The target is a universal stress protein from an Anaerolineae bacterium; the sequence shown may be only one domain of it.

Target sequence: MMAKNYRHILVPLDGSKLAELALADACQLAELNQAKITLLHVASPIEEVIGAGTDHPIFIDQQWETERVKTLKYLSGLITKLPRAIEVHPEVEMGAAAETILDYANRHNVDLIVMATHGRTGLQRLIYGSVAEAVLHETHVPILMVRAHSHPVPSVAV

Starting binder, a 64-residue minibinder: MSDEKTFTIVGEISEEFAKQLILMLRKPGDIIVINSKQARELIERAKLEVNPDVRVINLDEEEQ

In silico complex, binder last:
């Protein structure tokens, strides 16, 4: 492509403080590349909670809208704390997390995915699971996974 | 805070991005993990130019 390779960075967030650890590195990369950031939350489908044999499409829509509004408020709150020079957009999608993240990246010309991981166990699941295989064979969107240890010095745990 | 970082890269990257990643890994004990030959070559080059103290781990290294 051009001299600046990354113009759209996707940061998946699940509402946890761990996932938010990726934001600092994503912002630094966005500044270095003059890129925009999309903060993406993937909501789990609700139909399994409603139970078998019932048809409540209005109920499902109401819970989806409630979760969507709550999530957008969460993401907007995070955006207000980020450097104002960076263009940051919130997005909410529904589906299985890994598949939806990859599909979103392909549909919206994302150049880089930056996300936090649960350490080595999360890395192995991602690298050797269906998402990692899709990234290696089916898209050219790289994934940067970030892990930080809360206590890198083992002498004190407070 | 002295938080050690691990960056893991899945997929292929640009040379400029490899340099940016190495610049972001500034603390002793910082690690970058990679899973492609293309990314490995670029990261190793960037390490030598920018920060040789970064530890590089290759996930799918095939050595026999």
């Amino acid at each position: 492509m051009m001299a600046k390779n990354y113009r759209h960075i996707l940061v998946p967030l699940d509402g946890s403080k761990l996932a938010e650890l990726a934001l600092a590195d994503a912002c630094q990369l966005a500044e270095l590349n003059q890129a925009k950031i999309t903060l993406l939350h993937v909501a789990s489908p609700i139909e399994e909670v409603i139970g078998a044999g019932t048809d409540h499409p209005i109920f499902i829509d109401q819970q989806w809208e409630t979760e969507r509004v709550k999530t957008l408020k969460y993401l907007s709150g995070l955006i207000t704390k980020l450097p104002r020079a960076i263009e940051v957009h919130p997005e909410v999608e529904m589906g299985a997390a890994a598949e939806t993240i990859l599909d979103y990246a392909n549909r919206h010309n994302v150049d880089l995915i930056v996300m936090a991981t649960h350490g080595r166990t999360g890395l192995q699941r991602l690298i050797y699971g269906s998402v990692a295989e899709a990234v290696l064979h089916e898209t050219h969107v790289p994934i940067l996974m970030v892990r930080a240890h809360s206590h890198p010095v083992p002498s004190v745990a407070v | 805070m002295s938080d050690e970082k691990t960056f893991t890269i899945v997929g292929e990257i640009s040379e400029e991005f490899a340099k940016q990643l190495i610049l972001m890994l500034r603390k002793p004990g910082d690690i970058i993990v990679i899973n492609s030959k293309q990314a490995r070559e670029l990261i190793e080059r960037a390490k030598l130019e920018v920060n040789p103290d970064v530890r590089v781990i290759n996930l799918d290294e095939e050595e026999q």

Everything below is computed, not measured: the structures are models, and each reported effect rests on how favorably a structure prediction model rated the interface.

## Trial 1: E4->R and E12->M

The predicted binding outcome for E4->R with E12->M, with the starting design as the point of comparison, was a wash, and the starting design remained the current lead. Binder residue 4, in a loop, kept its backbone-to-backbone hydrogen bond with target H149. Loop residue 12 stayed at the margin, grazing target Y6 and P142. Reversing the charge at 4 probably mattered little because that residue was held by its backbone.

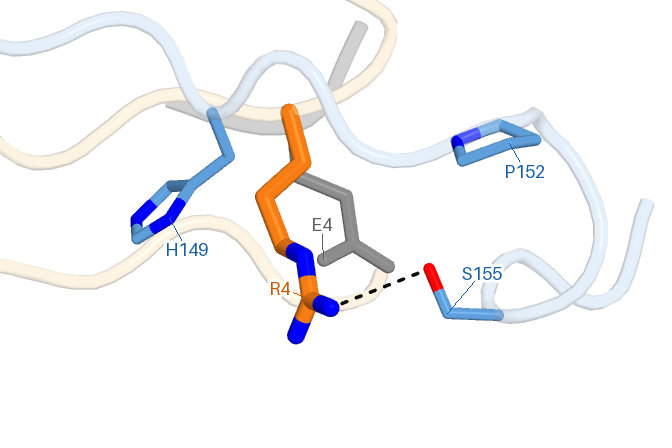
Close-up of E4->R near target residues H149, P152 and S155, with the old side chain gray, the new one orange and the target's residues blue. Here and below, any dashes link polar atoms that lie close in one sampled model; the text follows the consensus of the predictions, so the two can differ.

## Trial 2: F7->W and F17->Y

F7->W with F17->Y was predicted to make the binder bind the target much worse, so the current lead stood. In that lead, F7 on strand 1 lay against target D25, L144 and V146, while F17 on helix 1 covered target Y6, L29 and L112. The variant gave no reliable placement for either new side chain, so its contacts cannot explain the drop or divide the blame.

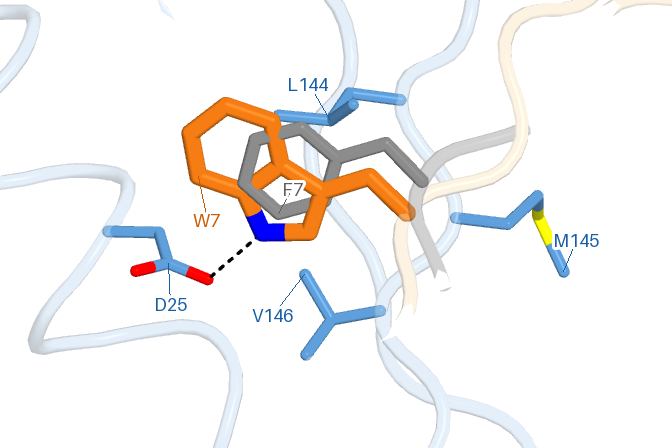
Close-up of F7->W with target residues D25, L144, M145 and V146.

## Trial 3: V10->I and E12->A

Predicted affinity for the target after V10->I and E12->A was essentially unchanged, and the current lead was kept. On strand 1, V10 had touched target L136; I10 reached A132, L136 and M145 and kept the backbone pairing with I143. A12 retained only a marginal touch on target P142. Binder L59, on helix 3, lost its contact with target I127, which may have offset what the larger isoleucine added.

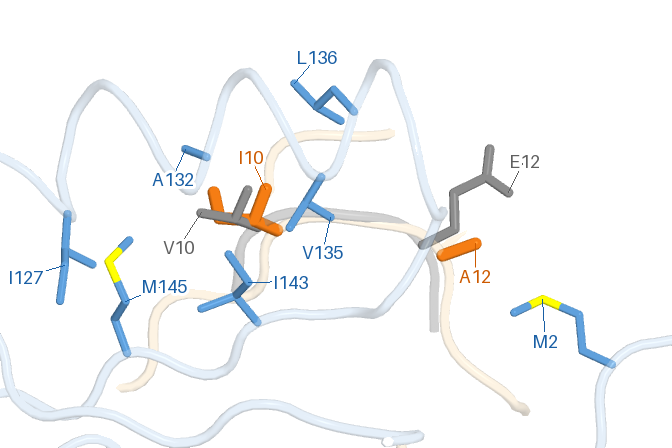
Close-up of V10->I and E12->A with target residues including I127, A132, L136, I143 and M145.

## Trial 4: Q20->R and L21->M

Q20->R with L21->M was flagged as probably much looser than the current lead, which was retained. Both positions sit on helix 1. Q20 had rested on target L32 and hydrogen-bonded to target N33, while L21 had covered target L144. The variant's pose was too uncertain to show what replaced those contacts, so the cause stays open.

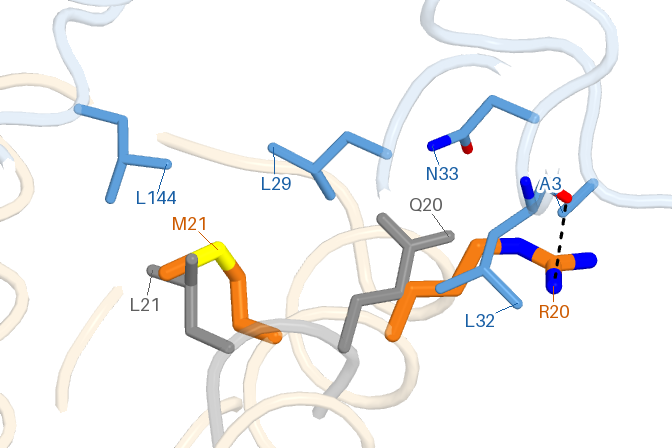
Close-up of Q20->R and L21->M with target residues A3, L29, L32, N33 and L144.

## Trial 5: S2->G and F17->W

What S2->G and F17->W produced, where the target is concerned, was weaker predicted binding, and the current lead did not change. Loop residue 2 had no steady contact before or after. On helix 1, W17 kept target L29 and L112, gave up Y6, and leaned on target I9 and N33 instead. Nearby, binder S14 lost its backbone hydrogen bond to target Y6, and Q20 lost its bond to target N33. Tryptophan's extra bulk may have disturbed these neighbors.

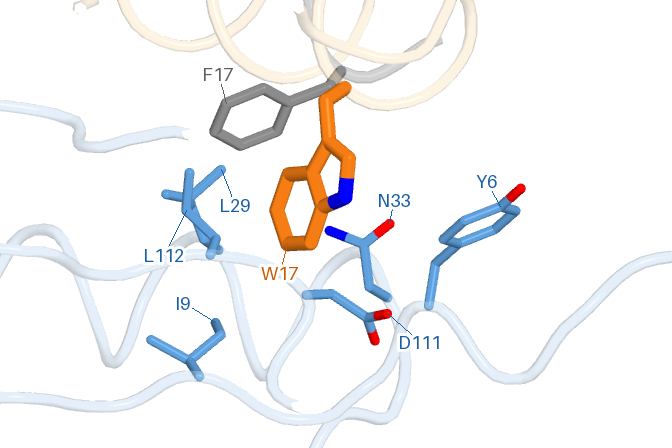
Close-up of F17->W with target residues Y6, I9, L29, N33, D111 and L112.

## Trial 6: F17->Y and M24->Q

Carrying F17->Y and M24->Q, the complex with the target was predicted to be far less stable than the current lead, which stayed in place. Both residues are on helix 1: F17 had covered target Y6, L29 and L112, and M24 had covered target D25, Q28 and L29. Neither replacement was placed with confidence. Both add polarity where the old side chains had packed, a possible reason for the drop, though the pair cannot be separated.

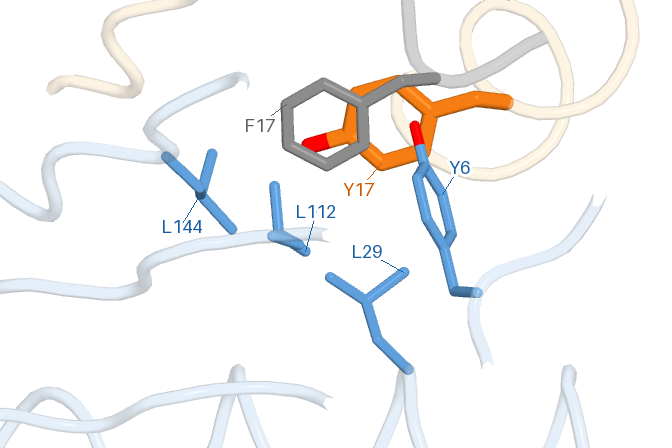
Close-up of F17->Y with target residues Y6, L29, L112 and L144.

## Trial 7: T6->V and E62->Y

The predicted binding outcome for T6->V with E62->Y, with the current lead as the point of comparison, was a gain, and this variant became the new current lead. On strand 1, residue 6 kept its backbone pairing with target R147, but the threonine's additional hydrogen bond to R147 gave way to packing by valine. On helix 3, E62 had no steady contact, whereas Y62 lay against target R120. The new side chains may have helped by covering these arginines, but the trial does not say which mattered more.

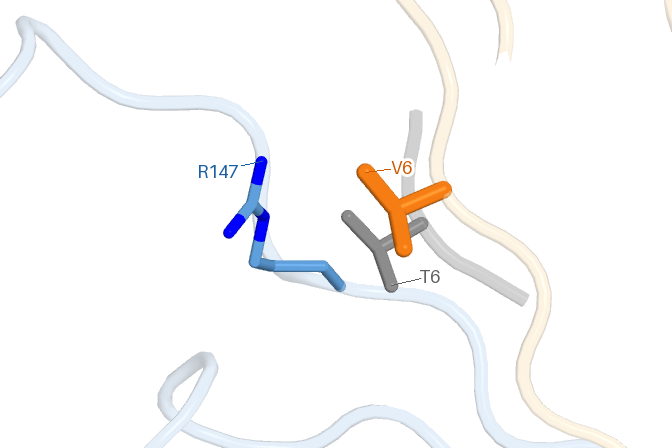
Close-up of T6->V with target residue R147.

## Trial 8: V6->T and L42->Q

V6->T with L42->Q was predicted to make the binder bind the target no differently, so the current lead, with V6 and Y62, was kept. T6 held the backbone pairing with target R147 but lost valine's packing. Residue 42, on helix 2, had no steady contact either way. Some contacts elsewhere also disappeared, including that of binder T8 with target L123. The surviving backbone bond, which does not depend on a particular side chain, may account for the tolerance at 6.

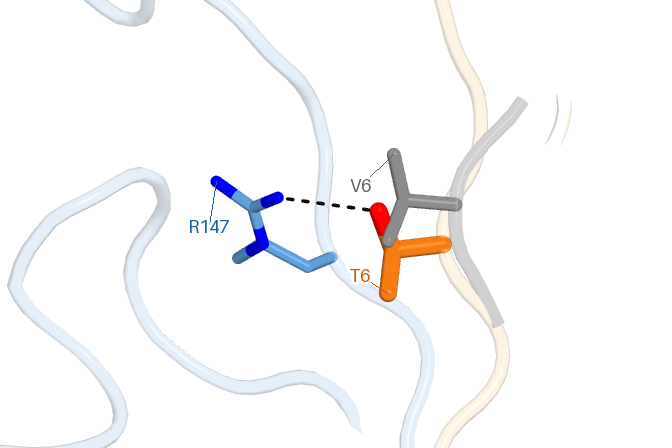
Close-up of V6->T with target residue R147.

## Trial 9: K5->R and V10->I

Predicted affinity for the target after K5->R and V10->I was improved, and the variant became the current lead. Both positions are on strand 1. Lysine and arginine are both positively charged, and each formed a salt bridge with target D25. I10 kept the backbone pairing with target I143 and added packing against V135 and I143, perhaps because isoleucine offers more nonpolar surface. The same V10->I had come out level in Trial 3 beside a different partner, so neither substitution can claim the gain.

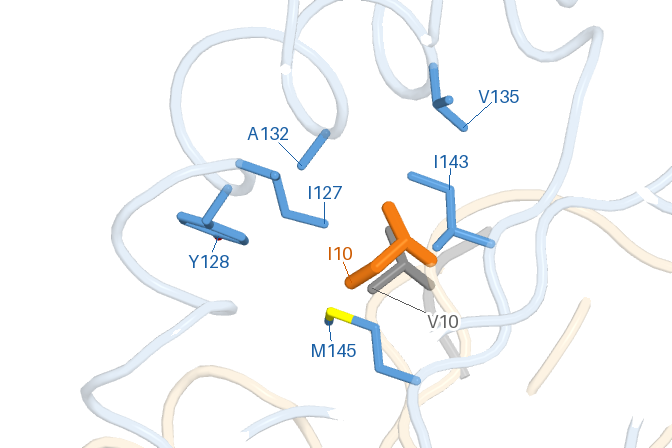
Close-up of V10->I with target residues including I127, A132, V135, I143 and M145.

## Trial 10: T8->N and E15->Q

T8->N with E15->Q was flagged as probably looser than the current lead, which was retained. On strand 1, N8 preserved both the backbone pairing and the packing with target M145. Residue 15, on helix 1, had no steady contact before or after. The one recorded loss was elsewhere, where binder S14 no longer packed against target Y6. These contacts do not adequately explain the result.

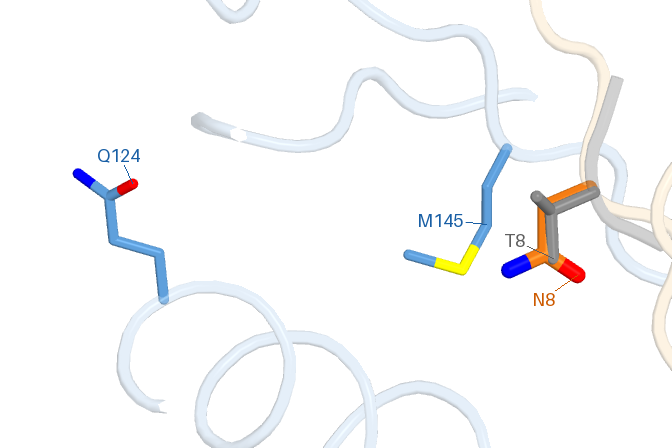
Close-up of T8->N with target residues Q124 and M145.

## Trial 11: I10->V and M24->L

What I10->V and M24->L produced, where the target is concerned, was weaker predicted binding, and the current lead was unchanged. V10 kept its backbone pairing with target I143 and touched A132, V135 and L136. On helix 1, L24 held target Q28 and L29 but lost D25. The whole pose also shifted, and binder Y62 lost a hydrogen bond to target R147. That movement makes it hard to trace the loss to either side chain.

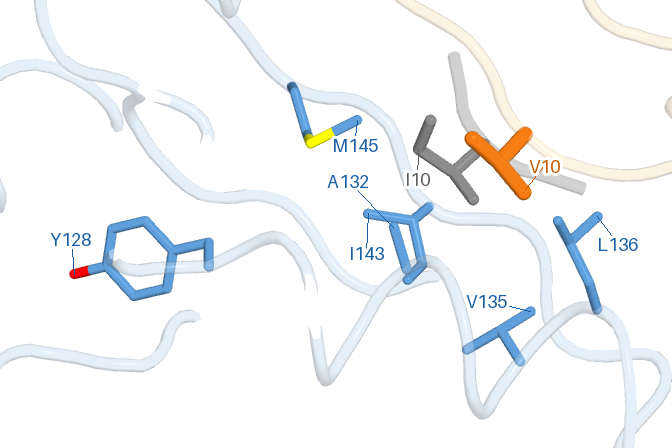
Close-up of I10->V with target residues including A132, V135, L136, I143 and M145.

## Trial 12: E12->Y and S14->A

Carrying E12->Y and S14->A, the complex with the target was predicted to be about as stable as the current lead, which stayed in place. In the loop before helix 1, Y12 made only marginal contact, now with target H140 and P142. A14 kept both its packing against target Y6 and its hydrogen bond to that residue. Alanine has no hydroxyl, but the bond came from the binder's backbone, which probably explains why the change was tolerated.

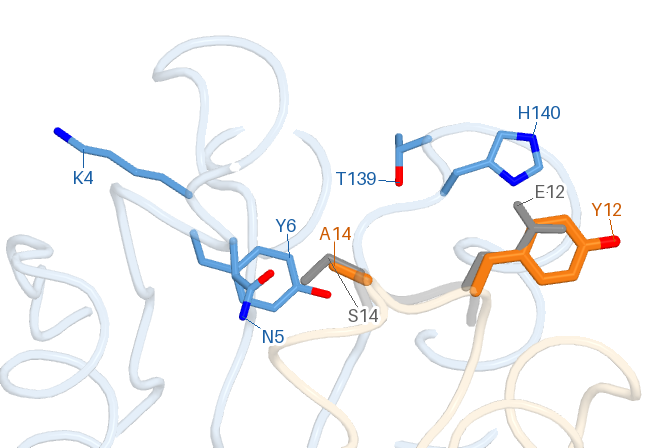
Close-up of S14->A and E12->Y with target residues K4, N5, Y6, T139 and H140.

## Trial 13: S2->T and L21->G

The predicted binding outcome for S2->T with L21->G, with the current lead as the point of comparison, was a large loss, so the lead was kept. At loop position 2, a slight touch on target H149 vanished. On helix 1, L21 had packed against target L144, while G21 only grazed target L29; binder I9 lost L144 as well. Glycine has no side chain to cover that nonpolar surface, a likely contributor to the loss.

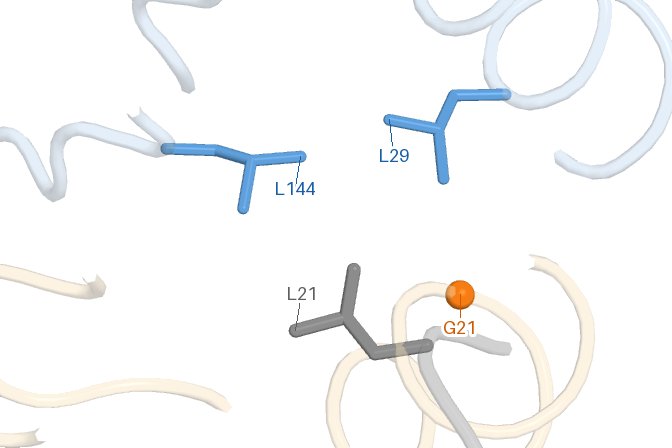
Close-up of L21->G with target residues L29 and L144.

## Trial 14: E4->S and T8->I

E4->S with T8->I was predicted to make the binder bind the target no differently, and the current lead did not change. Loop residue 4 made only slight contact, moving from target R147 to H149. On strand 1, I8 kept the backbone pairing with target M145 but packed against L123 instead of M145. One nonpolar contact replacing another may be why little changed.

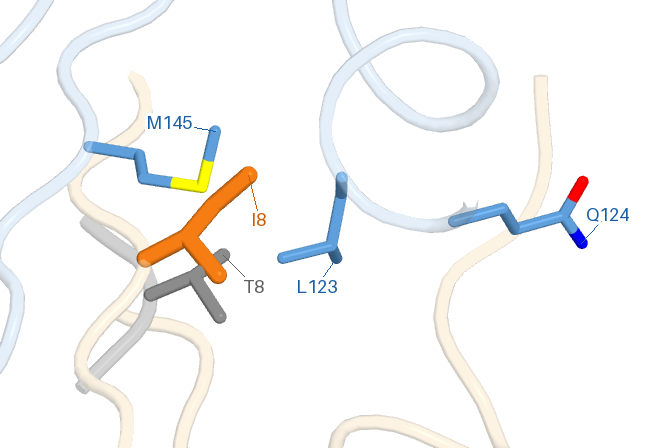
Close-up of T8->I with target residues L123, Q124 and M145.

## Trial 15: F17->L and E63->L

Predicted affinity for the target after F17->L and E63->L was improved, and the variant became the current lead. On helix 1, L17 kept target Y6 and L112 but gave up L29 and L144, while neighboring binder L21 gained L29. On helix 3, E63 had only brushed target R120 and Y128; L63 packed against L123, Q124, I127 and Y128, and its backbone hydrogen-bonded to Q124. Replacing a charged side chain with a nonpolar one plausibly suited this surface, although the two substitutions were not tested apart.

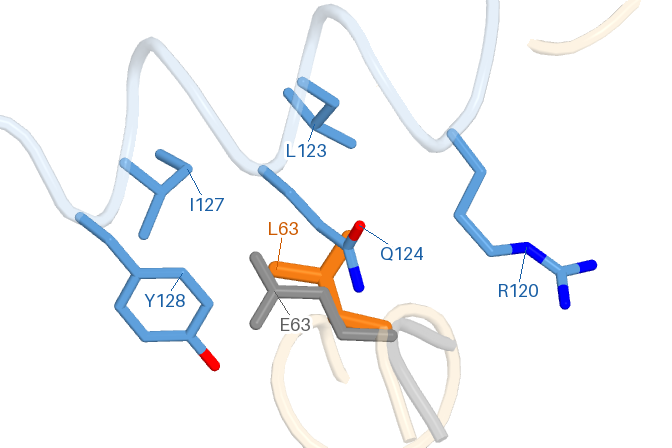
Close-up of E63->L with target residues R120, L123, Q124, I127 and Y128.

## Trial 16: Q20->Y and L63->M

Q20->Y with L63->M was flagged as probably much looser than the current lead, which was retained. On helix 1, Y20 exchanged the hydrogen bond to target N33 for bonds to D25 and Q28, and packed against Q28, L29 and L32. Binder M24 lost its contacts with D25 and L29. On helix 3, M63 held target L123 and Q124 but lost I127, Y128 and the backbone bond to Q124. The bulkier tyrosine may have displaced M24, but the losses at 63 are an equally open explanation.

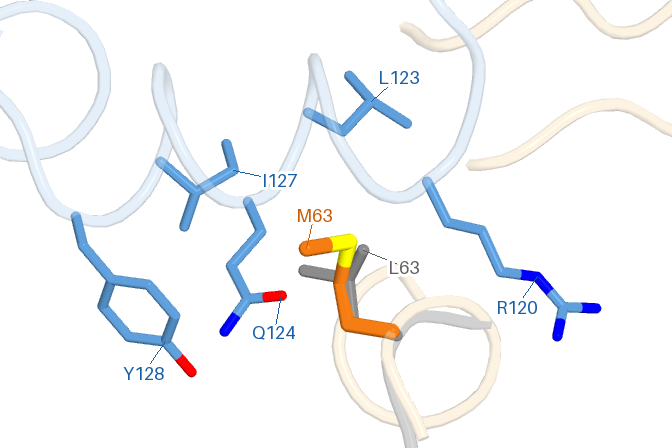
Close-up of L63->M with target residues R120, L123, Q124, I127 and Y128.

## Trial 17: T8->V and M24->H

What T8->V and M24->H produced, where the target is concerned, was much weaker predicted binding, and the current lead stood. V8 reproduced the threonine's contacts, packing on target L123 and pairing through the backbone with M145. On helix 1, H24 lost the methionine's packing against target D25, Q28 and L29, touching L32 and making a backbone hydrogen bond to Q28 instead. Histidine's greater polarity may suit this site poorly.

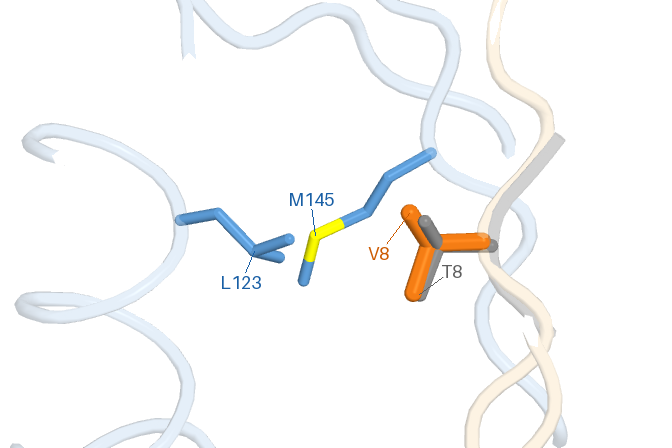
Close-up of T8->V with target residues L123 and M145.

## Trial 18: F7->Q and L63->A

Carrying F7->Q and L63->A, the complex with the target was predicted to be far less stable than the current lead, which was kept. On strand 1, Q7 still touched target L144 and gained a hydrogen bond to D25, but lost the phenylalanine's packing against D25 and V146. On helix 3, A63 lost all steady contact with the target. Both changes removed nonpolar surface, a likely reason for the drop, though their shares are unknown.

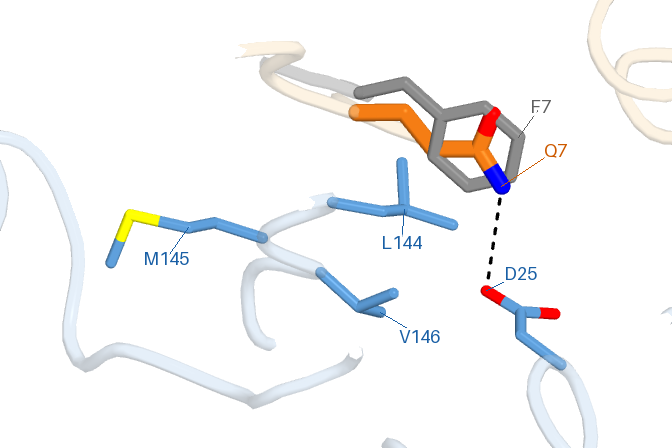
Close-up of F7->Q with target residues D25, L144, M145 and V146.

## Trial 19: Q20->R and L59->W

The predicted binding outcome for Q20->R with L59->W, with the current lead as the point of comparison, was a loss, and the lead remained in place. On helix 1, R20 kept target L32 and N33 and added a side-chain hydrogen bond to the backbone of L32. On helix 3, W59 kept target I127 but lost L123, and binder L63 lost Y128 and its backbone bond to Q124. The larger tryptophan may have disturbed helix 3, but the pairing leaves this uncertain.

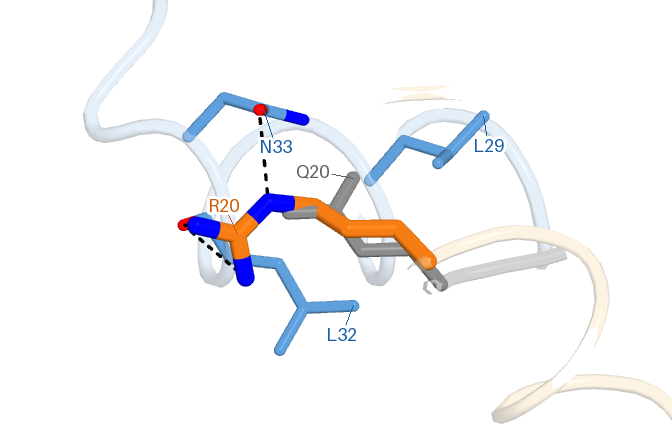
Close-up of Q20->R with target residues L29, L32 and N33.

## The overall best

The best design was the variant from Trial 15, carrying K5->R, T6->V, V10->I, F17->L, E62->Y and E63->L. Its predicted binding was far better than the starting design's.

Final binder sequence: MSDERVFTIIGEISEELAKQLILMLRKPGDIIVINSKQARELIERAKLEVNPDVRVINLDEYLQ

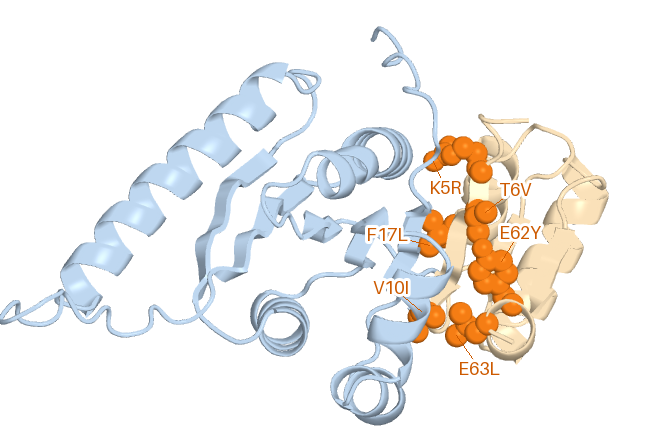
The whole final complex, with the target pale blue, the binder pale orange and the side chains that differ from the starting design shown as orange spheres.

## What this target wants from a binder

Every variant carried two substitutions, so these lessons are tentative. The predictions favor a first strand that pairs through its backbone with target I143, M145 and R147. That pairing also survived in some weaker variants, so it does not appear sufficient alone. Position 5 should be positively charged to meet target D25, and position 7 should stay phenylalanine. Isoleucine at 10 is reasonable, but its separate benefit is unproven.

On helix 1, the predictions favor nonpolar side chains at 17, 21 and 24: leucine, leucine and methionine in the best design. Glutamine at 20 is the safest choice seen, since the variants with arginine or tyrosine there all fell. On helix 3, leucines at 59 and 63 cover the target surface around L123 and I127, while tyrosine at 62 lies against R120.

The main things to avoid are polar replacements at 7 and 24, tyrosine or tryptophan at 17, and loss of the leucine at 21 or 63. All appeared in variants predicted to bind less well, though never alone. Positions 4, 12 and 14 look more forgiving, because their side chains contributed little or their backbones made the key bond.